The target was an iron-sulfur cluster biosynthesis family protein from Paraliobacillus, possibly a single domain of it.

Target sequence: MNLTITEIAVEKLKALNTHNQNYLVLLYDNDGCDCSVSGIPTIRFSNNRKEKDNDVTCTEFDVIVDSFHEMFFESEVKLDFIGNVFRLSSPAGMLNPVISRKTVIKEVLA

Starting antibody Fv, numbered sequentially along each chain: VH: EVQLVESGGGLVQPGGSLRLSCAASGFSFNSLMAHWVRQAPGKGLEWVAYIIFSPVRTSYADSVKGRFTISADTSKNTAYLQMNSLRAEDTAVYYCARADLSYGGAFVYWGQGTLVTVSS VL: DIQMTQSPSSLSASVGDRVTITCRASQSISYALAWYQQKPGKAPKLLIYSASDLASGVPSRFSGSRSGTDFTLTISSLQPEDFATYYCQQLSPSQHTFGQGTKVEIK

Predicted structure:
């Protein structure tokens, strides 16, 4: 799996990573609420690498994904920053049209 | 308690069609995707199809591509398998299954199965 | 497509025996492998997920391991209720293929 990050998205991510988290994590965000809403592919900074996390090829960041969560992405994934939000896409289509800065730093905000 | 109930199985002639349903209840977890697995009499398990609910994506075993269509109505927590151009080799018990992220996508919840018989 | 080669197709064992069942993936699937138990007339039951993690309610005599593309289910001391057919399943993004199954029979 390859993650391509646009130049502007790299700049925004570096600006957000004020706590020097080691990893950018690709995940399928399913927080287990008692509603029928399914999860969605997203990104987050983290220091936590698990034994069963896979590496994701990326030039700008150390990127990881849980071995099962990988199936919710494509072999090629692109992260961009447009309209003041991050966007995840693939050649097959949009994966997540709106990822807020708050989402990316969710572990720091806890 | 999560329960999966398949319905829509029965006897059908070759070339015919059936629509299977899998209704889920017990909303103690977020469902990510649904699966269909079949087992011909006296044979092993064969994965048939999956659907990921968001964003919607499907996959099929080669043996059913072009003939079977998986779909879901997430507001009813129900998955469907539309089976067209049925053949004798499609005769099997059809299970629906649901995965859980807590179990690495493994099929934690299974229905009891519904029998599909394709014969003249 | 990823092929799963499960062996043996059947085995005979006695209560108390250590039983080992293997699956080999034709290419890397990381930890995306599950093991199931199935008794006649019943739906499969999850035993092991993520190659080595024990599912809730499954006895500790069951364990799973991974070495590269080789995966092993072990029953450390076979019990009368363990006579069943066992399946591995790969969970790669493209397809979710099962192994052919291993029937464990009383000797």
């Amino acid at each position: 799996m390859n993650l391509t990050i646009t130049e502007i998205a790299v700049e925004k991510l570096k600006a957000l990573n004020t706590h020097n988290q080691n990893y950018l994590v690709l995940l399928y965000d399913n927080d287990g609420c008692d509603c029928s809403v399914s999860g969605i592919p997203t990104i987050r900074f983290s220091n936590n690498r698990k034994e069963k996390d896979n590496d994701v090829t990326c030039t700008e960041f150390d990127v990881i994904v849980d071995s099962f969560h990988e199936m919710f992405f494509e072999s090629e994934v692109k992260l961009d920053f447009i309209g003041n939000v991050f966007r995840l896409s693939s050649p097959a289509g949009m994966l997540n049209p709106v990822i807020s800065r708050k989402t990316v730093i969710k572990e720091v905000l806890a | 308690e999560v329960q999966l109930v398949e319905s829509g199985g029965g006897l059908v002639q070759p070339g015919g069609s059936l629509r299977l349903s899998c209704a889920a209840s017990g909303f103690s977890f977020n469902s990510l995707m649904a699966h269909w697995v079949r087992q011909a009499p006296g044979k092993g398990l064969e994965w048939v199809a999956y659907i990921i609910f968001s964003p919607v994506r499907t996959s099929y075993a080669d043996s059913v591509k072009g003939r079977f269509t998986i779909s879901a109505d997430t507001s009813k927590n129900t998955a469907y398998l539309q089976m067209n151009s049925l053949r004798a080799e499609d005769t099997a018990v059809y299970y629906c299954a649901r995965a859980d992220l807590s179990y690495g996508g493994a099929f934690v919840y299974w229905g009891q199965g519904t029998l599909v018989t394709v014969s003249s | 497509d990823i092929q799963m080669t499960q062996s043996p197709s059947s085995l005979s064992a006695s209560v108390g025996d250590r039983v080992t069942i293997t699956c080999r993936a034709s290419q890397s699937i990381s930890y995306a492998l599950a093991w199931y138990q199935q008794k006649p007339g019943k739906a499969p039951k999850l035993l092991i997920y993520s190659a080595s993690d024990l599912a809730s309610g499954v006895p500790s005599r069951f364990s799973g391991s991974r070495s590269g593309t080789d995966f092993t289910l072990t029953i450390s001391s076979l019990q009368p209720e363990d006579f069943a057919t066992y399946y591995c399943q790969q969970l790669s993004p493209s397809q979710h293929t099962f192994g052919q199954g291993t029937k464990v029979e009383i000797k």

All structures and effects described here were computed, and none was confirmed by experiment.

The first variant combined heavy N30Y and heavy L101Y, and was predicted to hold the target more loosely than the parent sequence, meaning the best design so far. Heavy Asn30 in CDR-H1 had only grazed target Val37, while heavy Leu101 in CDR-H3 had rested against target Asn30, Phe68 and Phe72. The variant could not be placed reliably on the target. Two large rings may have crowded the interface, but neither swap could be blamed individually, and both were dropped.

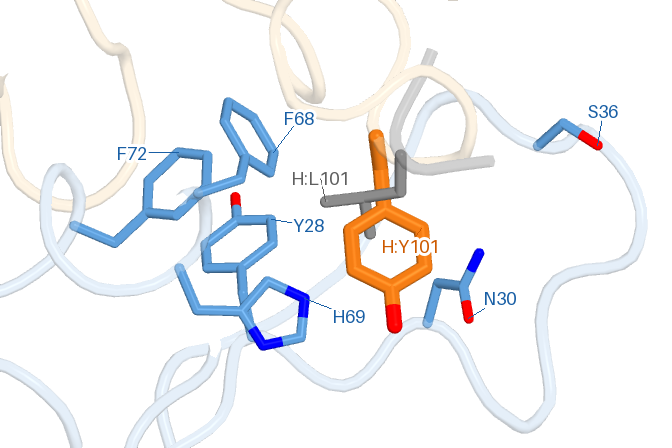
Heavy L101Y is shown near target Asn30, Phe68 and Phe72, with the old side chain gray, the new one orange and target residues blue. In every panel, a dashed line is a polar contact in that particular model; some don't hold up in repeat predictions, and the text doesn't count them.

Heavy Y50S in CDR-H2 was expected to lower affinity for the target. The tyrosine ring had lain against Met71 in a helical part of the target, and with serine the binder's position became uncertain. Methionine sits well against aromatic faces, so a short polar side chain probably left it poorly covered. Tyrosine stayed.

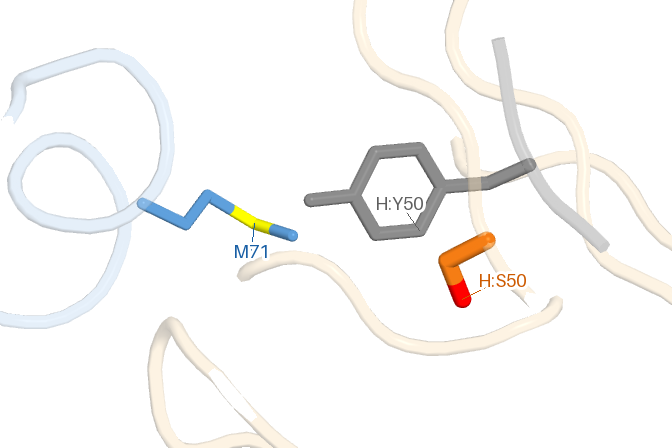
Heavy Y50S is shown beside target Met71.

With heavy L101G, the complex was predicted to form about as readily as before. Glycine gave up leucine's hydrophobic contacts and only brushed target Asn30 and His69. The binder shifted, bringing heavy Ala106 against target Phe68 and giving heavy Arg57 new contacts with target Glu74 and the Phe72 backbone, while heavy Tyr50, Ser54 and Pro55 lost contacts. These gains and losses may have cancelled, and the parent sequence was kept.

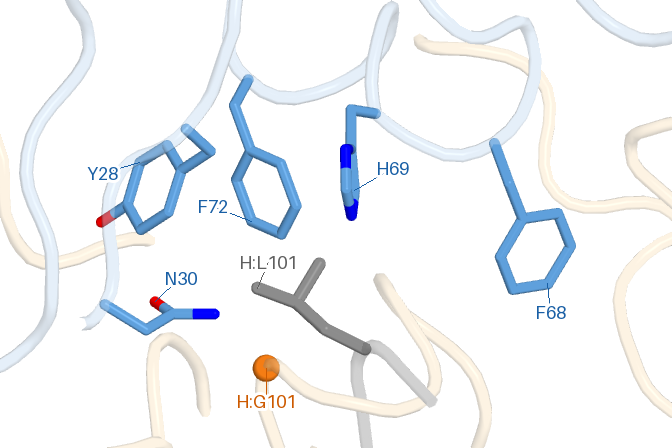
Heavy L101G is shown among target Asn30, Phe68, His69 and Phe72.

Light S50I together with light S52R left the modelled hold on the target far looser. Both CDR-L2 serines had hydrogen bonded to Lys52 in a target loop, Ser50 through a backbone bond, and the variant had no dependable binding position. Arginine could have repelled the lysine, and branched isoleucine could have fitted poorly, though the pair did not separate these possibilities. Both were discarded.

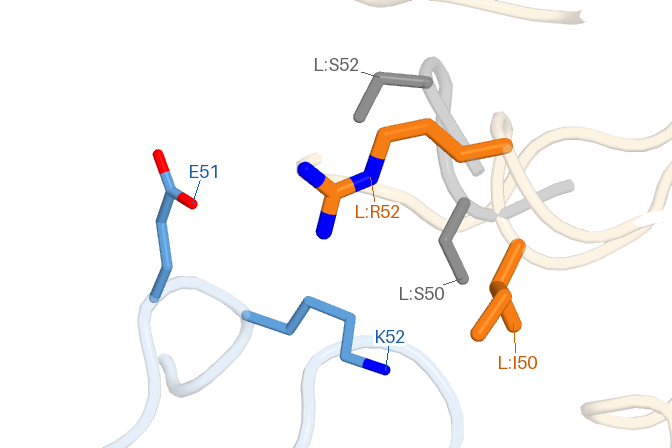
Light S50I and S52R are shown near target Glu51 and Lys52.

Heavy N30L was expected to leave affinity essentially intact. Like asparagine, leucine made only glancing contact with target Val37. Added hydrophobicity tends to help when it is buried, and this side chain apparently found little to cover. It was not adopted.

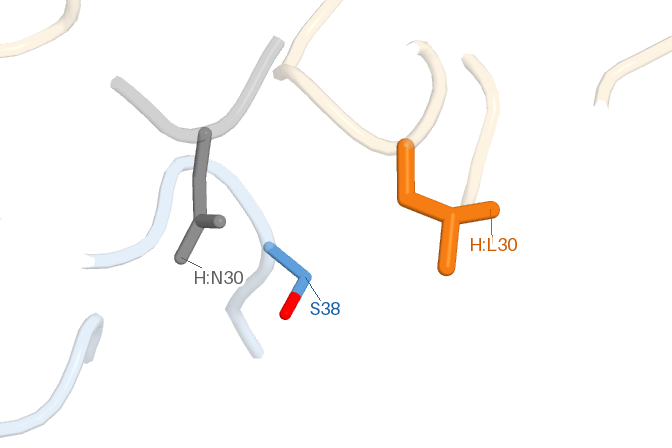
Heavy N30L is shown near target Ser38, with the old binder laid onto the new pose.

A binder carrying heavy N30S was likewise predicted to form its complex about as readily as the parent sequence. The faint contact with target Val37 gave way to a backbone hydrogen bond with target Asn30. A new hydrogen bond often just replaces one to water, which may explain the lack of gain. Asparagine remained.

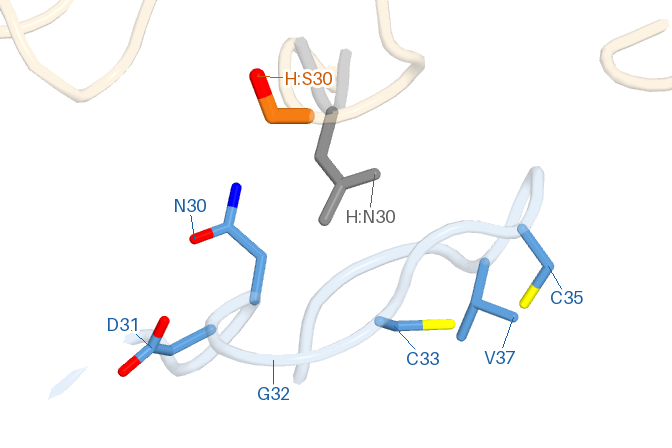
Heavy N30S is shown by the target stretch containing Asn30, Cys35 and Val37.

Heavy I52V loosened the predicted hold on the target. Isoleucine in CDR-H2 had pressed against target Phe72, whereas the valine variant could not be positioned with certainty. Valine is only one carbon smaller, which suggested that the fit against this ring depended on isoleucine's full reach. The swap was rejected.

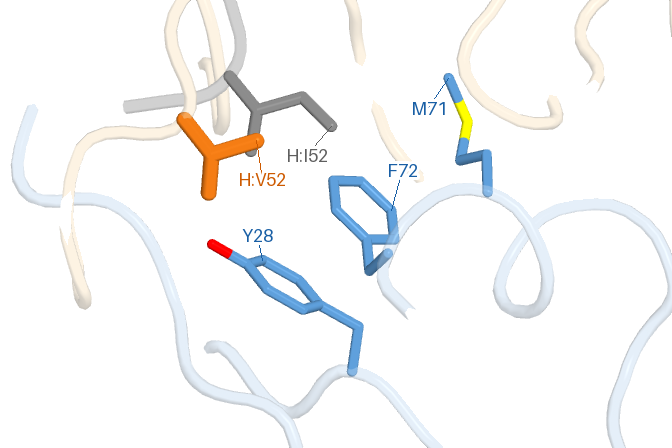
Heavy I52V is shown with target Tyr28, Met71 and Phe72.

Light S50Y with light P93R was expected to leave affinity about where it was. Light Tyr50 kept serine's contacts with target Lys52, reached Asp66 and Phe68, and hydrogen bonded to Asp66. In CDR-L3, however, proline had fitted against target Met71, and arginine merely skimmed Glu70 and Met71. Heavy Pro55 and Leu101 also lost their contacts with target Pro41 and Asn30, respectively. A useful tyrosine might have been masked by a costly arginine, but neither was tested alone or carried forward.

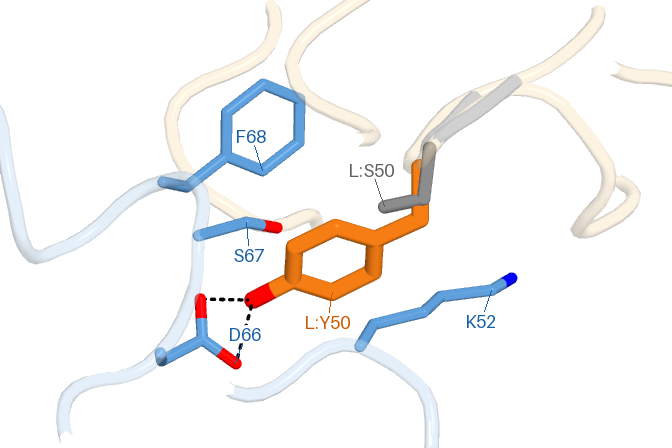
Light S50Y is shown with target Lys52, Asp66 and Phe68.

After heavy F53H and light Y31F, the complex was predicted to form less readily. Heavy Phe53 in CDR-H2 had been at the fringe of target Ser38, and light Tyr31 in CDR-L1 had leaned on target Lys52. No reliable arrangement emerged for the variant. One ring became more polar and the other lost its hydroxyl, but the earlier contacts did not reveal which mattered. The parent sequence stood.

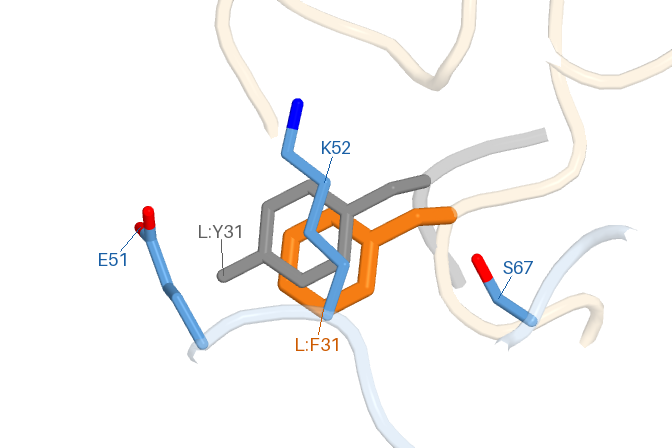
Light Y31F is shown near target Glu51, Lys52 and Ser67.

Heavy N30S paired with heavy G105L gave a looser computed hold. The original residues had only lightly contacted target Val37 and Phe68, respectively, and the variant's placement was uncertain. Because N30S alone had been neutral, suspicion fell on G105L. Glycine in CDR-H3 may have provided clearance beside the target helix, or a backbone shape that leucine could not easily take. Neither swap was kept.

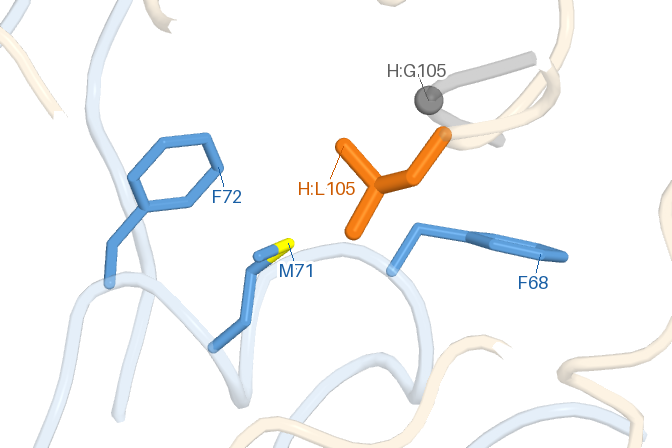
Heavy G105L is shown facing target Phe68, Met71 and Phe72.

Light D53L in CDR-L2 was expected to reduce affinity. Aspartate had formed a salt bridge with target Lys52, and without it the binder could not be confidently placed. Leucine offers a lysine neither an opposite charge nor a hydrogen bond acceptor, which probably accounted for the loss. Aspartate was retained.

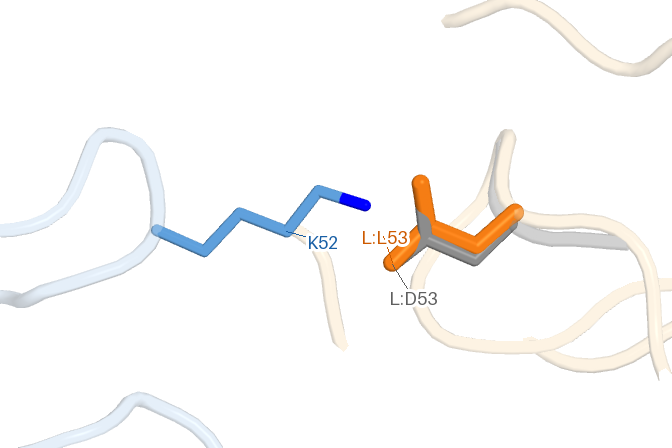
Light D53L is shown beside target Lys52, with the variant laid onto the earlier design's pose.

With heavy L32P in CDR-H1, the complex was predicted to form more readily. Proline sat against target Tyr28 and Phe72, just as leucine had. Elsewhere, light Leu91 met target Phe68, and heavy Leu101 left target Asn30. The contacts alone did not explain the gain, although proline pairs well with aromatic rings and may have stiffened the loop in a suitable shape. This variant became the parent sequence.

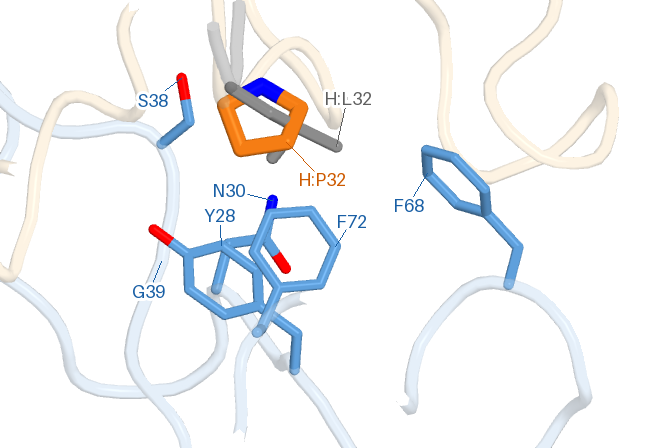
Heavy L32P is shown with target Tyr28, Phe72 and their neighbors.

Heavy F29L with heavy R57D left the predicted hold far looser. Heavy Phe29 in CDR-H1 had made only marginal contact with target Asn30 and Ser38, but heavy Arg57 in CDR-H2 had formed a salt bridge with target Glu74 and a hydrogen bond to the Met71 backbone. The variant's position on the target was unresolved. Placing a negative charge near Glu74 was the likelier cause, though it was not isolated. Both swaps were dropped.

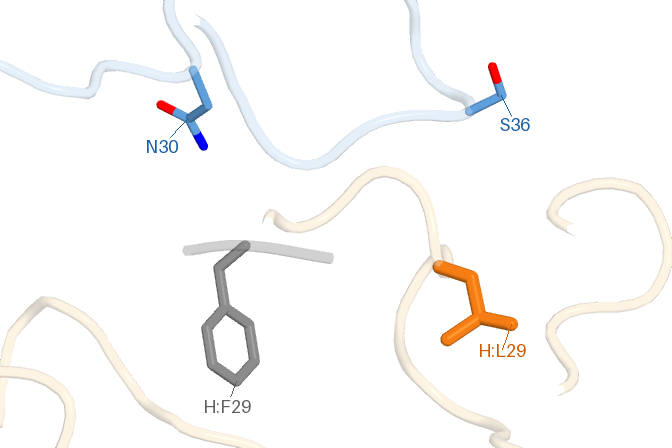
Heavy F29L is shown near target Asn30 and Ser36, with the variant laid onto the earlier design's pose.

Heavy S54Y in CDR-H2 was expected to raise affinity. Tyrosine preserved serine's backbone hydrogen bond to target Tyr28, settled against Ile40 and Pro41, and added a hydrogen bond to the Leu95 backbone. Light Tyr31 also gained contact with target Glu51. These target strands offered a nonpolar surface beside an accessible backbone, which plausibly suited a ring tipped with a hydroxyl. The swap joined L32P in the parent sequence.

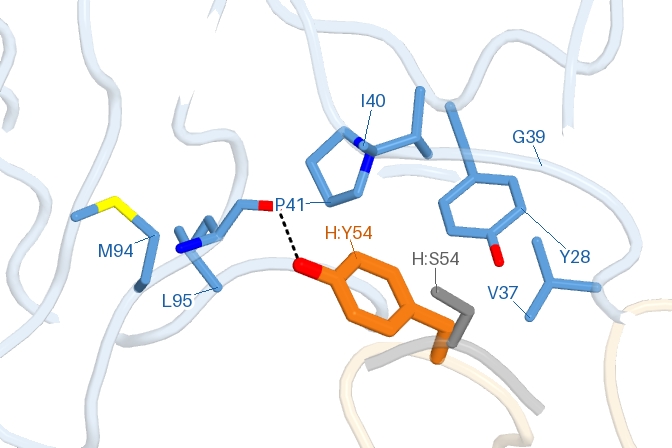
Heavy S54Y is shown with target Tyr28, Ile40, Pro41, Met94 and Leu95.

Once heavy F29S and heavy N30V were added, the modelled complex formed more readily still. Heavy Phe29 had skirted target Asn30, Cys35, Val37 and Ser38, while serine made no consistent contact. Heavy Asn30, by then hydrogen bonded to target Asn30, gave way to a valine nestled against target Tyr28, Asp29, Asn30 and Gly39. Heavy Leu101 gained target His69, while contacts with target Asn54, Phe73 and Leu95 were lost from other positions. Since leucine at heavy position 30 had been neutral in an earlier background, valine's compact shape or a loop rearranged by the other swaps may have mattered more than hydrophobicity. Both swaps were carried forward, with the credit undivided.

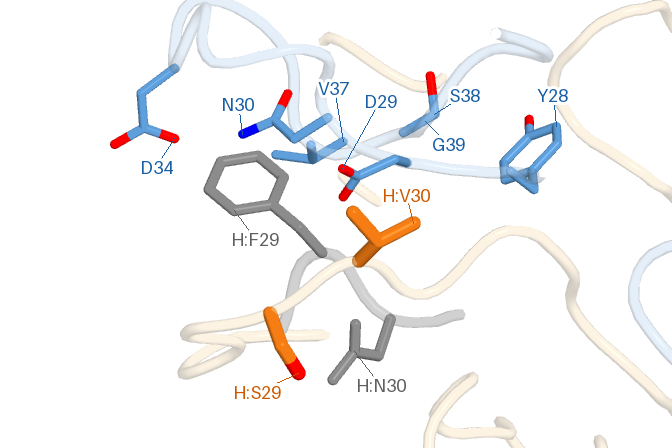
Heavy N30V and F29S are shown with target Tyr28, Asp29, Asn30 and Gly39.

Heavy P55Y in CDR-H2 made the predicted hold far looser. Tyrosine kept proline's contact with target Pro41, reached Leu95 and hydrogen bonded to the Phe72 backbone. Yet heavy Val30 came away from target Tyr28 and Asp29, and heavy Tyr50 from target Met71. The larger ring, or the loss of proline's rigidity, may have unseated the surrounding interface, so a swap that looked good locally was rejected.

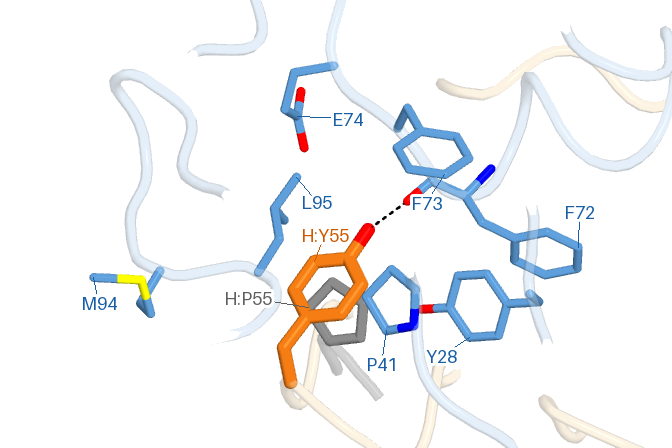
Heavy P55Y is shown with target Pro41, Phe72 and Leu95.

Light Y31V was expected to leave affinity roughly intact. Valine still met target Lys52 but could not make tyrosine's hydrogen bond to Glu51. Light Ser50 and Ser52 lost their hydrogen bonds to target Lys52, while heavy Pro55 regained target Leu95. The ring and these bonds thus seemed dispensable or readily offset, but with no gain the parent sequence was unchanged.

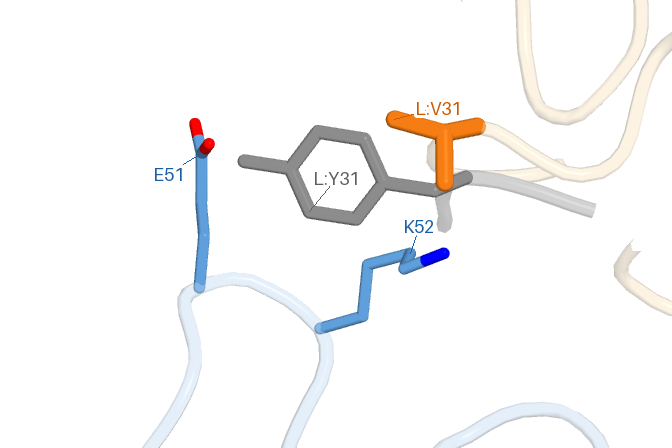
Light Y31V is shown beside target Glu51 and Lys52.

The best design carried heavy F29S, N30V, L32P and S54Y with the original light chain. It was predicted to bind far better than the starting antibody, although confidence in its modelled interface was only moderate.

Final sequence: VH: EVQLVESGGGLVQPGGSLRLSCAASGFSSVSPMAHWVRQAPGKGLEWVAYIIFYPVRTSYADSVKGRFTISADTSKNTAYLQMNSLRAEDTAVYYCARADLSYGGAFVYWGQGTLVTVSS VL: DIQMTQSPSSLSASVGDRVTITCRASQSISYALAWYQQKPGKAPKLLIYSASDLASGVPSRFSGSRSGTDFTLTISSLQPEDFATYYCQQLSPSQHTFGQGTKVEIK

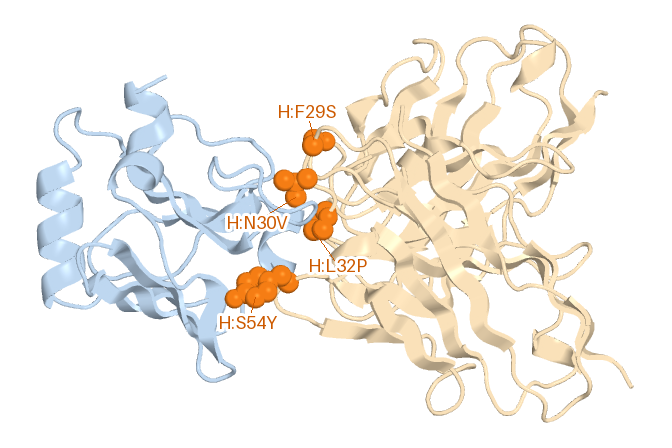
The whole final complex is shown with the target pale blue, the binder pale orange and the side chains that differ from the start as orange spheres.

Overall, the predictions favored close nonpolar cover for target Tyr28, Met71 and Phe72, supplied by proline at heavy 32, methionine at heavy 33, tyrosine at heavy 50, isoleucine at heavy 52 and proline at light 93. They favored tyrosine at heavy 54, where it could cover target Ile40, Pro41 and Leu95 and bond to the backbone, and a compact valine at heavy 30 together with serine at heavy 29. The preferred designs also kept opposite charges paired, with heavy Arg57 at target Glu74 and light Asp53 at target Lys52. Heavy 101 tolerated glycine and light 31 tolerated valine, without benefit.

The predictions argued against trimming heavy Tyr50 or Ile52, removing the charge at light 53, or replacing heavy Pro55 with a large ring. Less certainly, because the swaps came in pairs, they disfavored bulk at heavy 105, an acid at heavy 57 and a positive charge beside target Lys52. Extra contacts were favored only when the rest of the binder stayed well seated.